Substitutions in an antibody Fv designed against bacteriophage lambda Stf

The target is bacteriophage lambda Stf, side tail fibre-repeat-2.

Target sequence (residues cited without a prefix): MALVLKDRVKESTTTTGTGTLTLVGAPTGFQTFSTAIGNGNTCYYAISSSGGAEWETGIGTVGSGTLARTTVLESSNSGSLVNFSAGSKDVFVTYPATKSMYDSAVYTGIDLSIIGGGAASTTTWGAYSINCGGAS

Starting Fv (heavy chain H: and light chain L:, each numbered sequentially): VH: EVQLVQSGAEVKKPGESLKISCKGSGYTFTDFFIGWVRQMPGKGLEWMGIIIPGNSKARYSPSFQGQVTISADKSITTAYLQWSSLKASDTAMYYCAREAGREGGNAFALWGQGTLVTVSS VL: DIVMTQTPLSSPVTLGQPASISCRSSQSDPGGRLAKELSWLQQRPGQPPRLLIYEASKRASGVPDRFSGSGAGTDFTLKISRVEAEDVGVYYCMQTLDLPWTFGGGTKVEIK

Predicted starting complex, target first:
């Protein structure tokens, strides 16, 4: 099981409620979830109702023709599973803004002074050590 | 009332074509998928496939892929199950069913009365 | 394909006594996702199937409270607390977690 990022993945569904989405084919120019992500793997998904009033983003588990809504990230139901009404919905792979990494987070997370080759004792970033040498 | 009404019983010979129908009424036809289920005489239920009537995209069970065609005509709120060349082993009861509303999700909550298809020489 | 195995195949029951039907999935369910997609159907003699239970334990509209569903993971149970004459028929579990959707083999409930 792996989190997979792919472009141009989109299918349609009419599934109502809070359960697993039944995915019924990709439009021209798009891939199915099973083809692009692979069954058993996870992805970031977005669901949008045709009128736009109901929407959800999250981490989903891809099945054969299905997408389980494993973890909701944001939604039109305040971050909880949306109880989708009847009607057509678009389901697509996305990279949600809440998971994006940007410049300031990277800079505050790395102190390069400990990547030198000469520590008298173990130097750690919390629980981690960085090996700067010939062994992998 | 919300209902699915299927076409009547059929008696056919092997090699003949057949198209049976499932008419939905009392609800917005394009809002829900329609599934087809086979029940061979004295046997259990088998899922054949589903269709989203609004875009006519269908998915099939591997056991039925290439054996039948599922289609829909949203202008007359009707789904179809079709064989190009019937076999004696196609003798069965065929049901259409619709997904549930918000309470039930993918479950089949609404069922047609069934269409008995008999294929014999 | 997810295979759903029902036991018993036949359940003869005295009127007014309980009946219990088991349904087991062939696939492990580490995320607990199957319960959201597990339903029970009743098929009375000569009739189309009827939805009884969805999401493993929730009764469909119009279903008497003598019907109850339970279970998690790969094992699910339908119970009829007091069998009535109108409960005669075949009961199926169905999974809608993955395509192809699959039914259990059925359990015939009959009055002895």
């Amino acid at each position: 099981m792996a989190l997979v990022l792919k472009d141009r993945v989109k299918e349609s569904t009419t599934t109502t409620g809070t359960g697993t989405l039944t995915l019924v084919g990709a439009p021209t120019g798009f891939q199915t979830f099973s083809t692009a992500i692979g069954n058993g793997n996870t992805c970031y998904y977005a669901i949008s109702s045709s009128g736009g009033a109901e929407w959800e983003t999250g981490i989903g588990t891809v099945g054969s023709g299905t997408l389980a809504r494993t973890t909701v990230l944001e939604s039109s139901n305040s971050g909880s599973l949306v109880n989708f009404s009847a009607g057509s919905k678009d389901v697509f792979v996305t990279y949600p803004a809440t998971k994006s990494m940007y410049d300031s987070a990277v800079y505050t997370g790395i102190d390069l002074s400990i990547i030198g080759g000469g520590a008298a004792s173990t130097t750690t970033w919390g629980a981690y050590s960085i090996n700067c040498g010939g062994a992998s | 009332e919300v209902q699915l009404v299927q076409s009547g019983a059929e008696v056919k010979k092997p090699g003949e074509s057949l198209k049976i129908s499932c008419k939905g009424s009392g609800y917005t036809f394009t809002d829900f998928f329609i599934g087809w289920v086979r029940q061979m005489p004295g046997k259990g239920l088998e899922w054949m496939g589903i269709i989203i009537p609004g875009n006519s995209k269908a998915r099939y069970s591997p056991s039925f892929q290439g054996q039948v065609t599922i289609s829909a005509d949203k202008s007359i709120t009707t789904a179809y199950l079709q064989w190009s060349s019937l076999k004696a082993s196609d003798t069965a009861m065929y049901y259409c069913a619709r997904e549930a509303g918000r309470e039930g999700g993918n479950a089949f909550a609404l069922w047609g009365q069934g269409t008995l298809v008999t294929v014999s020489s | 394909d997810i295979v759903m195995t029902q036991t018993p195949l036949s359940s003869p029951v005295t009127l007014g006594q309980p009946a219990s039907i088991s349904c087991r999935s062939s696939q492990s369910d580490p995320g607990g996702r199957l319960a959201k997609e597990l339903s029970w159907l009743q098929q009375r003699p000569g009739q189309p199937p009827r939805l009884l239970i969805y999401e493993a334990s929730k009764r469909a509209s119009g279903v008497p409270d003598r019907f109850s569903g339970s279970g998690a993971g790969t094992d699910f149970t339908l119970k009829i607390s007091r069998v009535e004459a109108e409960d005669v028929g075949v009961y199926y579990c169905m999974q809608t977690l993955d395509l192809p959707w699959t039914f259990g083999g059925g359990t015939k409930v009959e009055i002895k």

All structures and effects described here are computational predictions that have not been tested by experiment.

Round 1. L:p.Leu99Asp, in CDR-L3, is predicted to diminish binding, so the starting Fv remains the template. Leucine rests against Thr22 and Gly65. Aspartate keeps a main-chain hydrogen bond with Ser64 but gives up that packing, and H:Arg59 loses its salt bridge to Glu11. A carboxylate probably substitutes poorly for nonpolar contact here.

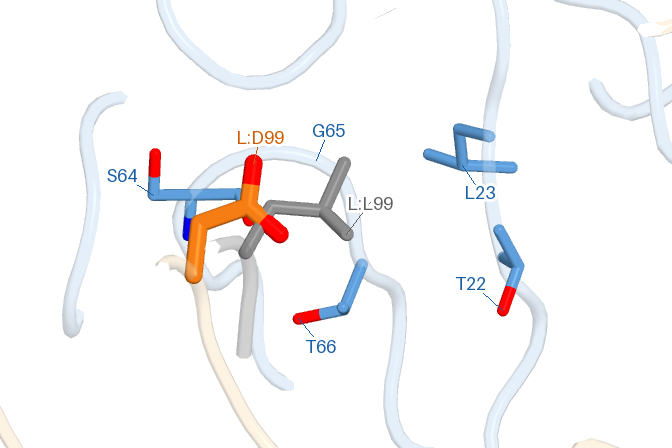
L:p.Leu99Asp, with the old side chain in gray, the new one in orange, and target residues including Thr22, Ser64 and Gly65 in blue. Here and below, any dashes link polar atoms that lie close in one sampled model; a bond that most other predictions lack is treated as absent in the text.

Round 2. H:p.Ile52Leu (CDR-H2) with H:p.Ala100Pro (CDR-H3) leaves predicted binding essentially unchanged and is not adopted. Leucine retains isoleucine's contacts with Ser12, Thr14 and Val24, though not Thr13, while proline loses a main-chain hydrogen bond to Thr16. New light-chain contacts with Thr18, Gly19 and Thr20 may compensate.

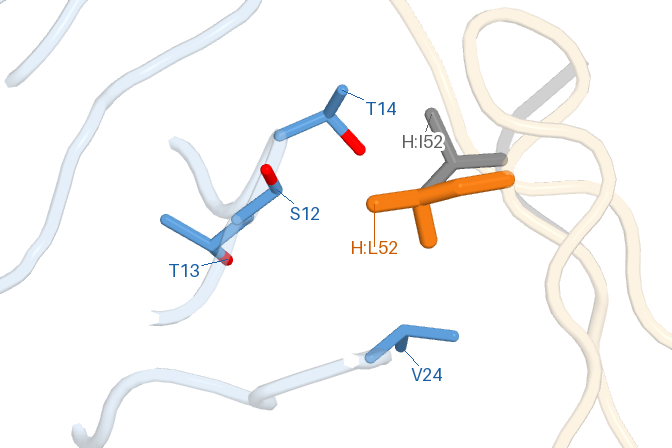
H:p.Ile52Leu beside target Ser12, Thr13, Thr14 and Val24.

Round 3. The CDR-H3 pair H:p.Glu99Tyr and H:p.Gly105Ile greatly underperforms in silico and is discarded. Glutamate hydrogen-bonds to Thr14, whereas tyrosine only grazes Thr22. Isoleucine, like glycine, scarcely reaches Thr16. H:Arg102 also loses its bonds to Glu54 and Asn83, suggesting that added bulk disturbs the loop, although neither substitution can be blamed individually.

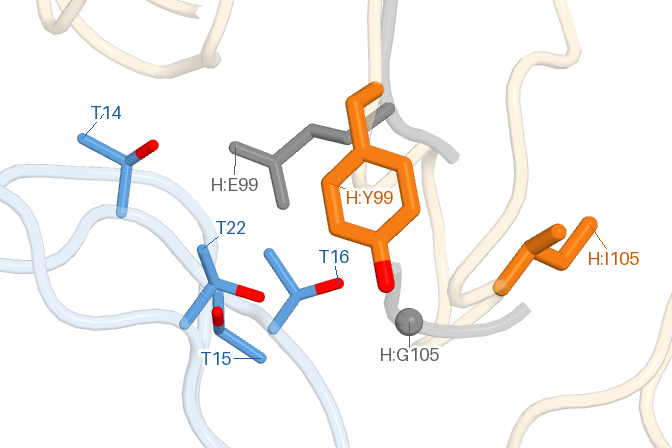
H:p.Glu99Tyr and H:p.Gly105Ile with target Thr14, Thr16 and Thr22.

Round 4. H:p.Arg102Ser, in CDR-H3, is computed to be roughly neutral, and the template stands. Arginine forms a salt bridge with Glu54, bonds to the Asn83 backbone and lies against Ser85. Serine offers only a main-chain hydrogen bond to Thr16. The arginine contacts may yield little net benefit, perhaps because charged groups must shed water to pair.

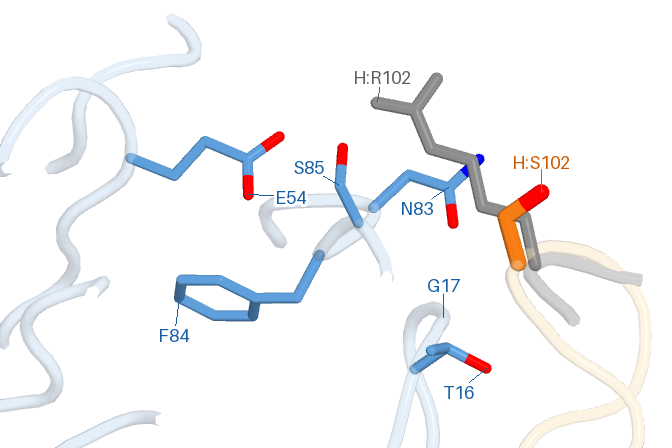
H:p.Arg102Ser with target Thr16, Glu54, Asn83 and Ser85.

Round 5. H:p.Phe33Met (CDR-H1) with L:p.Leu97Phe (CDR-L3) is predicted to boost binding, and both enter the template. The positions keep their main-chain hydrogen bonds, to Thr14 and Thr66 respectively. Methionine adds packing against Thr14 and Thr22, plausibly because a flexible chain fits between them better than a rigid ring. Its contribution cannot be separated from that of L:Phe97.

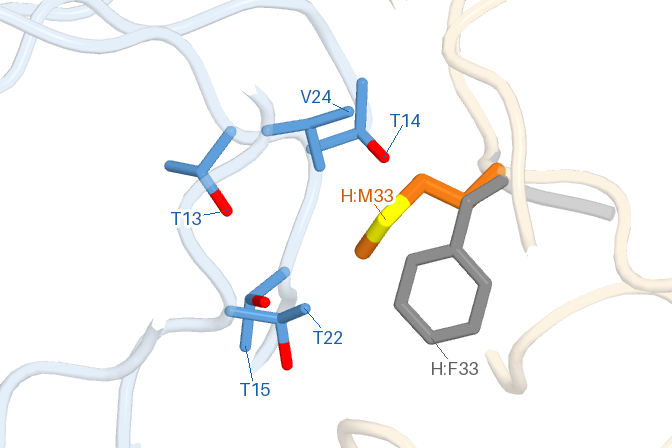
H:p.Phe33Met among target Thr13, Thr14, Thr22 and Val24.

Round 6. With H:p.Phe32Tyr and H:p.Met33Leu, both in CDR-H1, predicted binding is much weaker, and neither is kept. Tyrosine contacts Ala86 as phenylalanine does. Leucine preserves the main-chain bond to Thr14 but loses the packing against Thr14 and Thr22, and H:Arg102 parts from Glu54. Leucine's shorter, branched side chain may fit less well, though the tyrosine could also contribute.

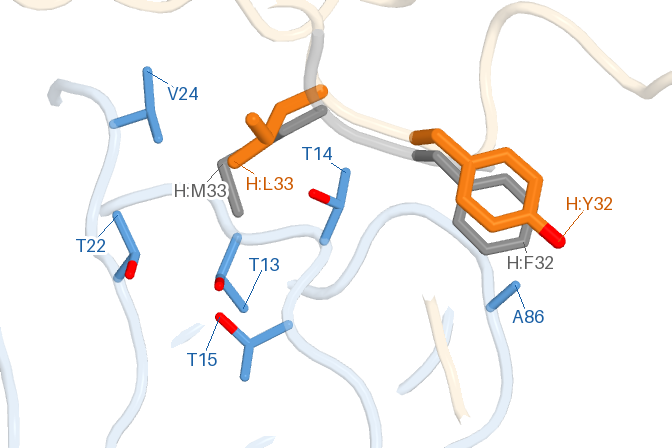
H:p.Phe32Tyr and H:p.Met33Leu with target Thr14, Thr22 and Ala86.

Round 7. H:p.Phe32Arg together with L:p.Leu99Arg is predicted to destabilize the complex severely and is rejected. In the template, H:Phe32 meets Ala86, and L:Leu99 meets Thr22 and Gly65. The variant cannot be placed reliably on the target, so its contacts are unknown. Long, charged side chains plausibly suit one or both packing sites poorly.

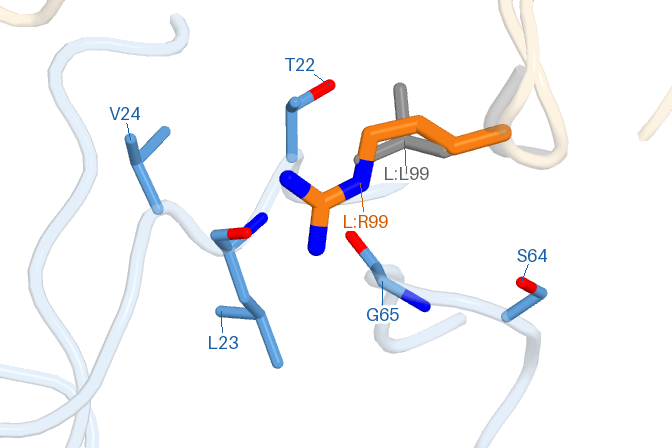
L:p.Leu99Arg superimposed on the template's pose, near target Thr22, Ser64 and Gly65.

Round 8. H:p.Gly101Ser (CDR-H3) with L:p.Glu37Val (CDR-L1) performs on a par with the template in silico and is not retained. Serine loses glycine's main-chain bond to Thr16. Valine cannot reproduce glutamate's hydrogen bond to the Thr20 backbone and merely brushes that loop. H:Met33 gains contact with Val24, but the contacts do not clearly explain why the losses are tolerated.

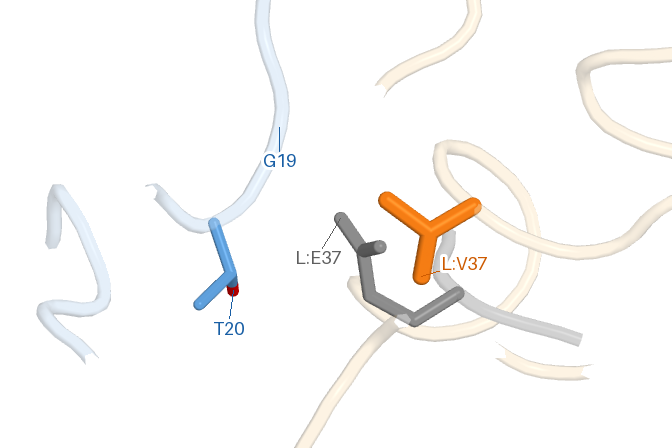
L:p.Glu37Val beside target Gly19 and Thr20.

Round 9. Combining H:p.Met33Leu and H:p.Ile52Tyr is computed to be highly unfavorable, leaving the template unchanged. The original methionine and isoleucine together cover Ser12, Thr13, Thr14, Thr22 and Val24. No dependable binding geometry emerges for the variant, so crowding of this shared patch by a large ring beside a branched leucine is only a conjecture.

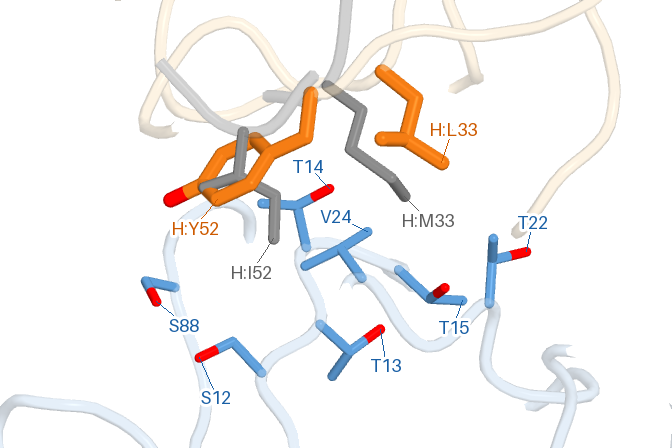
H:p.Met33Leu and H:p.Ile52Tyr with target Ser12, Thr14, Thr22 and Val24.

Round 10. H:p.Ile52Asn with L:p.Trp101Phe (CDR-L3) outperforms the template in silico and replaces it. Asparagine trades isoleucine's broader packing for a hydrogen bond to the Val24 backbone, while still resting against that residue. H:Asn55 switches its bond from Ser12 to the same backbone, and H:Met33 extends to Thr13 and Val24. Phenylalanine keeps tryptophan's contact with Thr22. Pairing amides with the target's main chain may explain the gain, but neither substitution is tested alone.

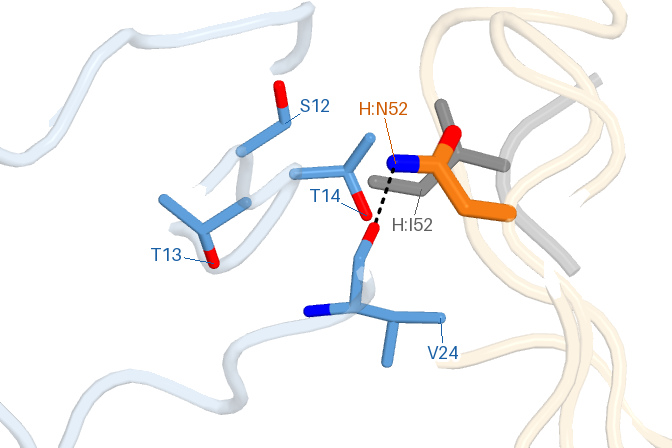
H:p.Ile52Asn beside target Ser12, Thr13, Thr14 and Val24.

Round 11. For H:p.Asn52Tyr with L:p.Arg33Asn (CDR-L1), predicted binding is weaker, and the pair is dropped. Tyrosine lies against Thr14 and Val24 but lacks the hydrogen bond to Val24, and H:Met33 loses its Thr14 packing. The light-chain position has only marginal contact, near Ala68, before and after. This points tentatively to the tyrosine.

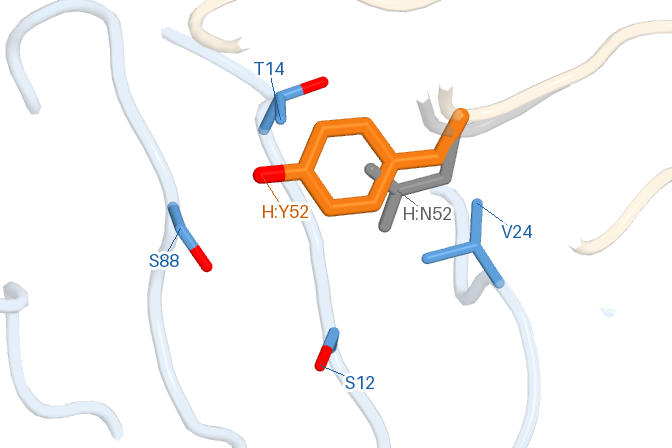
H:p.Asn52Tyr with target Ser12, Thr14, Val24 and Ser88.

Round 12. H:p.Met33Leu plus H:p.Asn52Asp is predicted to diminish binding and is not carried forward. Leucine packs against Thr22 and Val24 but, unlike methionine, not against Thr13 or Thr14. Aspartate still touches Val24, yet neither it nor H:Asn55 bonds to that backbone. This would be expected if the bond at H:52 requires an amide donor, which aspartate lacks.

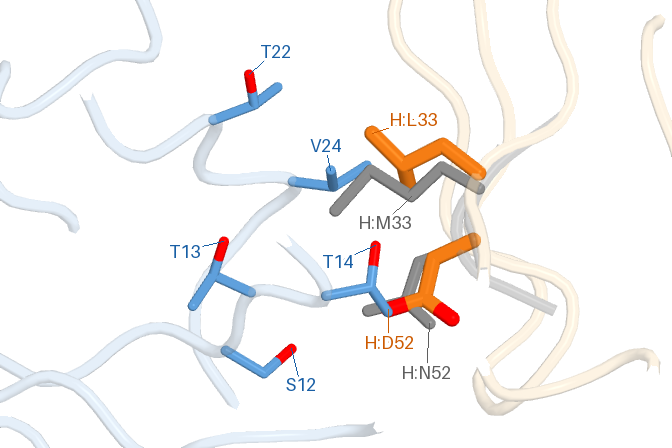
H:p.Met33Leu and H:p.Asn52Asp with target Thr13, Thr14, Thr22 and Val24.

Round 13. L:p.Glu37Asp is predicted to stabilize the complex and joins the template. Like glutamate, aspartate hydrogen-bonds to both the backbone and side chain of Thr20. Elsewhere, the H:Gly105 backbone gains a bond to Thr16 and L:Lys36 meets Gly19, while L:Leu99 loses its bonds to Ser64. The shorter acid may hold Thr20 at a lower cost in flexibility, though the contacts alone do not establish a cause.

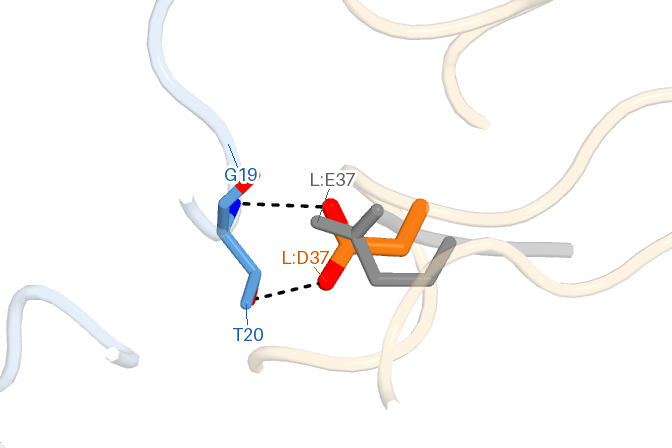
L:p.Glu37Asp beside target Gly19 and Thr20.

Round 14. H:p.Ile50Ala (CDR-H2) with H:p.Arg102Leu underperforms in silico, so the template is kept. Neither new residue holds a steady contact: isoleucine's glancing approach to Thr22 and Val24 disappears, as do arginine's links to Glu54, Asn83 and Ser85. H:Met33 also loses packing against Thr13, Thr14 and Val24, so H:Ile50 may help to position it.

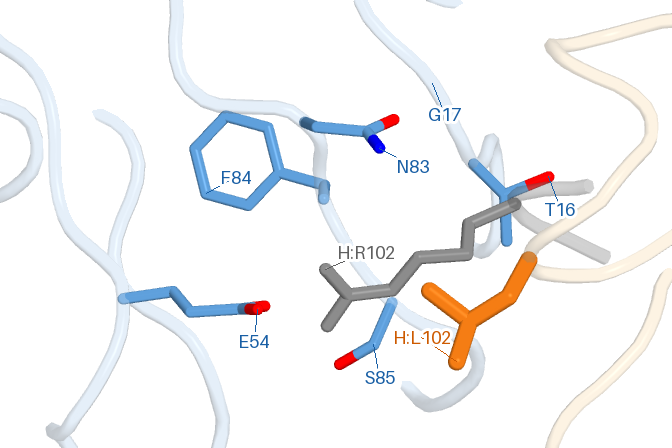
H:p.Arg102Leu with target Glu54, Asn83 and Ser85.

Round 15. H:p.Arg102Ser with H:p.Gly105Pro is computed to be unfavorable and is set aside. Serine forfeits arginine's contacts, while proline replaces glycine's main-chain bond to Thr16 with packing against Thr16 and Gly17. Because serine alone is neutral in round 4, albeit on an earlier template, proline's constrained backbone is the likelier cause.

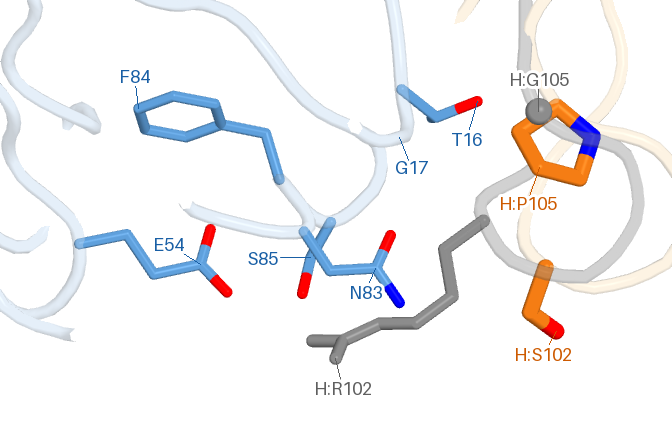
H:p.Arg102Ser and H:p.Gly105Pro with target Thr16, Gly17, Glu54 and Asn83.

The best design is the round 13 template, which carries H:p.Phe33Met, H:p.Ile52Asn, L:p.Glu37Asp, L:p.Leu97Phe and L:p.Trp101Phe. It far outperforms the starting Fv in silico, and its interface is modelled with confidence.

Final sequence: VH: EVQLVQSGAEVKKPGESLKISCKGSGYTFTDFMIGWVRQMPGKGLEWMGIINPGNSKARYSPSFQGQVTISADKSITTAYLQWSSLKASDTAMYYCAREAGREGGNAFALWGQGTLVTVSS VL: DIVMTQTPLSSPVTLGQPASISCRSSQSDPGGRLAKDLSWLQQRPGQPPRLLIYEASKRASGVPDRFSGSGAGTDFTLKISRVEAEDVGVYYCMQTFDLPFTFGGGTKVEIK

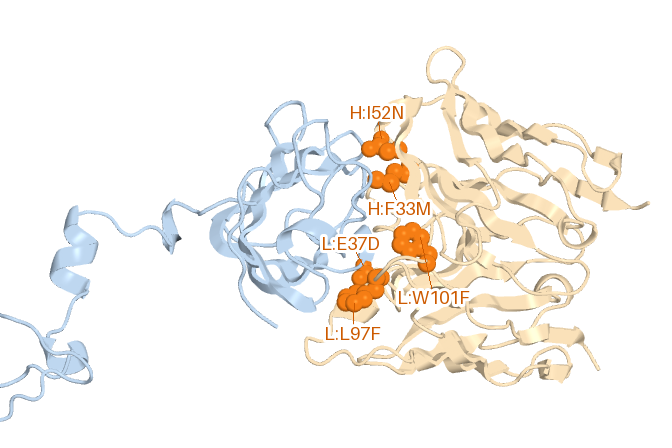
The final complex, with the target in pale blue, the Fv in pale orange and the substituted side chains as orange spheres.

Against this threonine-rich surface, the predictions favor flexible packing combined with short hydrogen-bonding side chains. They prefer methionine at H:33, spanning Thr13, Thr14, Thr22 and Val24; asparagine at H:52, joining H:Asn55 on the Val24 backbone; and aspartate at L:37, holding Thr20. Only the last of these gains is isolated by a single substitution.

The predictions also favor keeping nonpolar residues at H:32 against Ala86 and at L:99 and L:101 against Thr22, along with H:Glu99 bonded to Thr14, H:Gly105 beside Thr16 and probably H:Ile50. The salt bridge from H:Arg102 to Glu54 persists in the final design but appears dispensable in the starting one.

The clearest choice to avoid is aspartate at L:99, which is computed to be unfavorable on its own. Leucine at H:33 and tyrosine at H:52 are disfavored in every pairing tried. Aspartate at H:52, arginine at H:32 or L:99, tyrosine at H:99, and isoleucine or proline at H:105 also warrant caution, although each is seen only alongside a second substitution.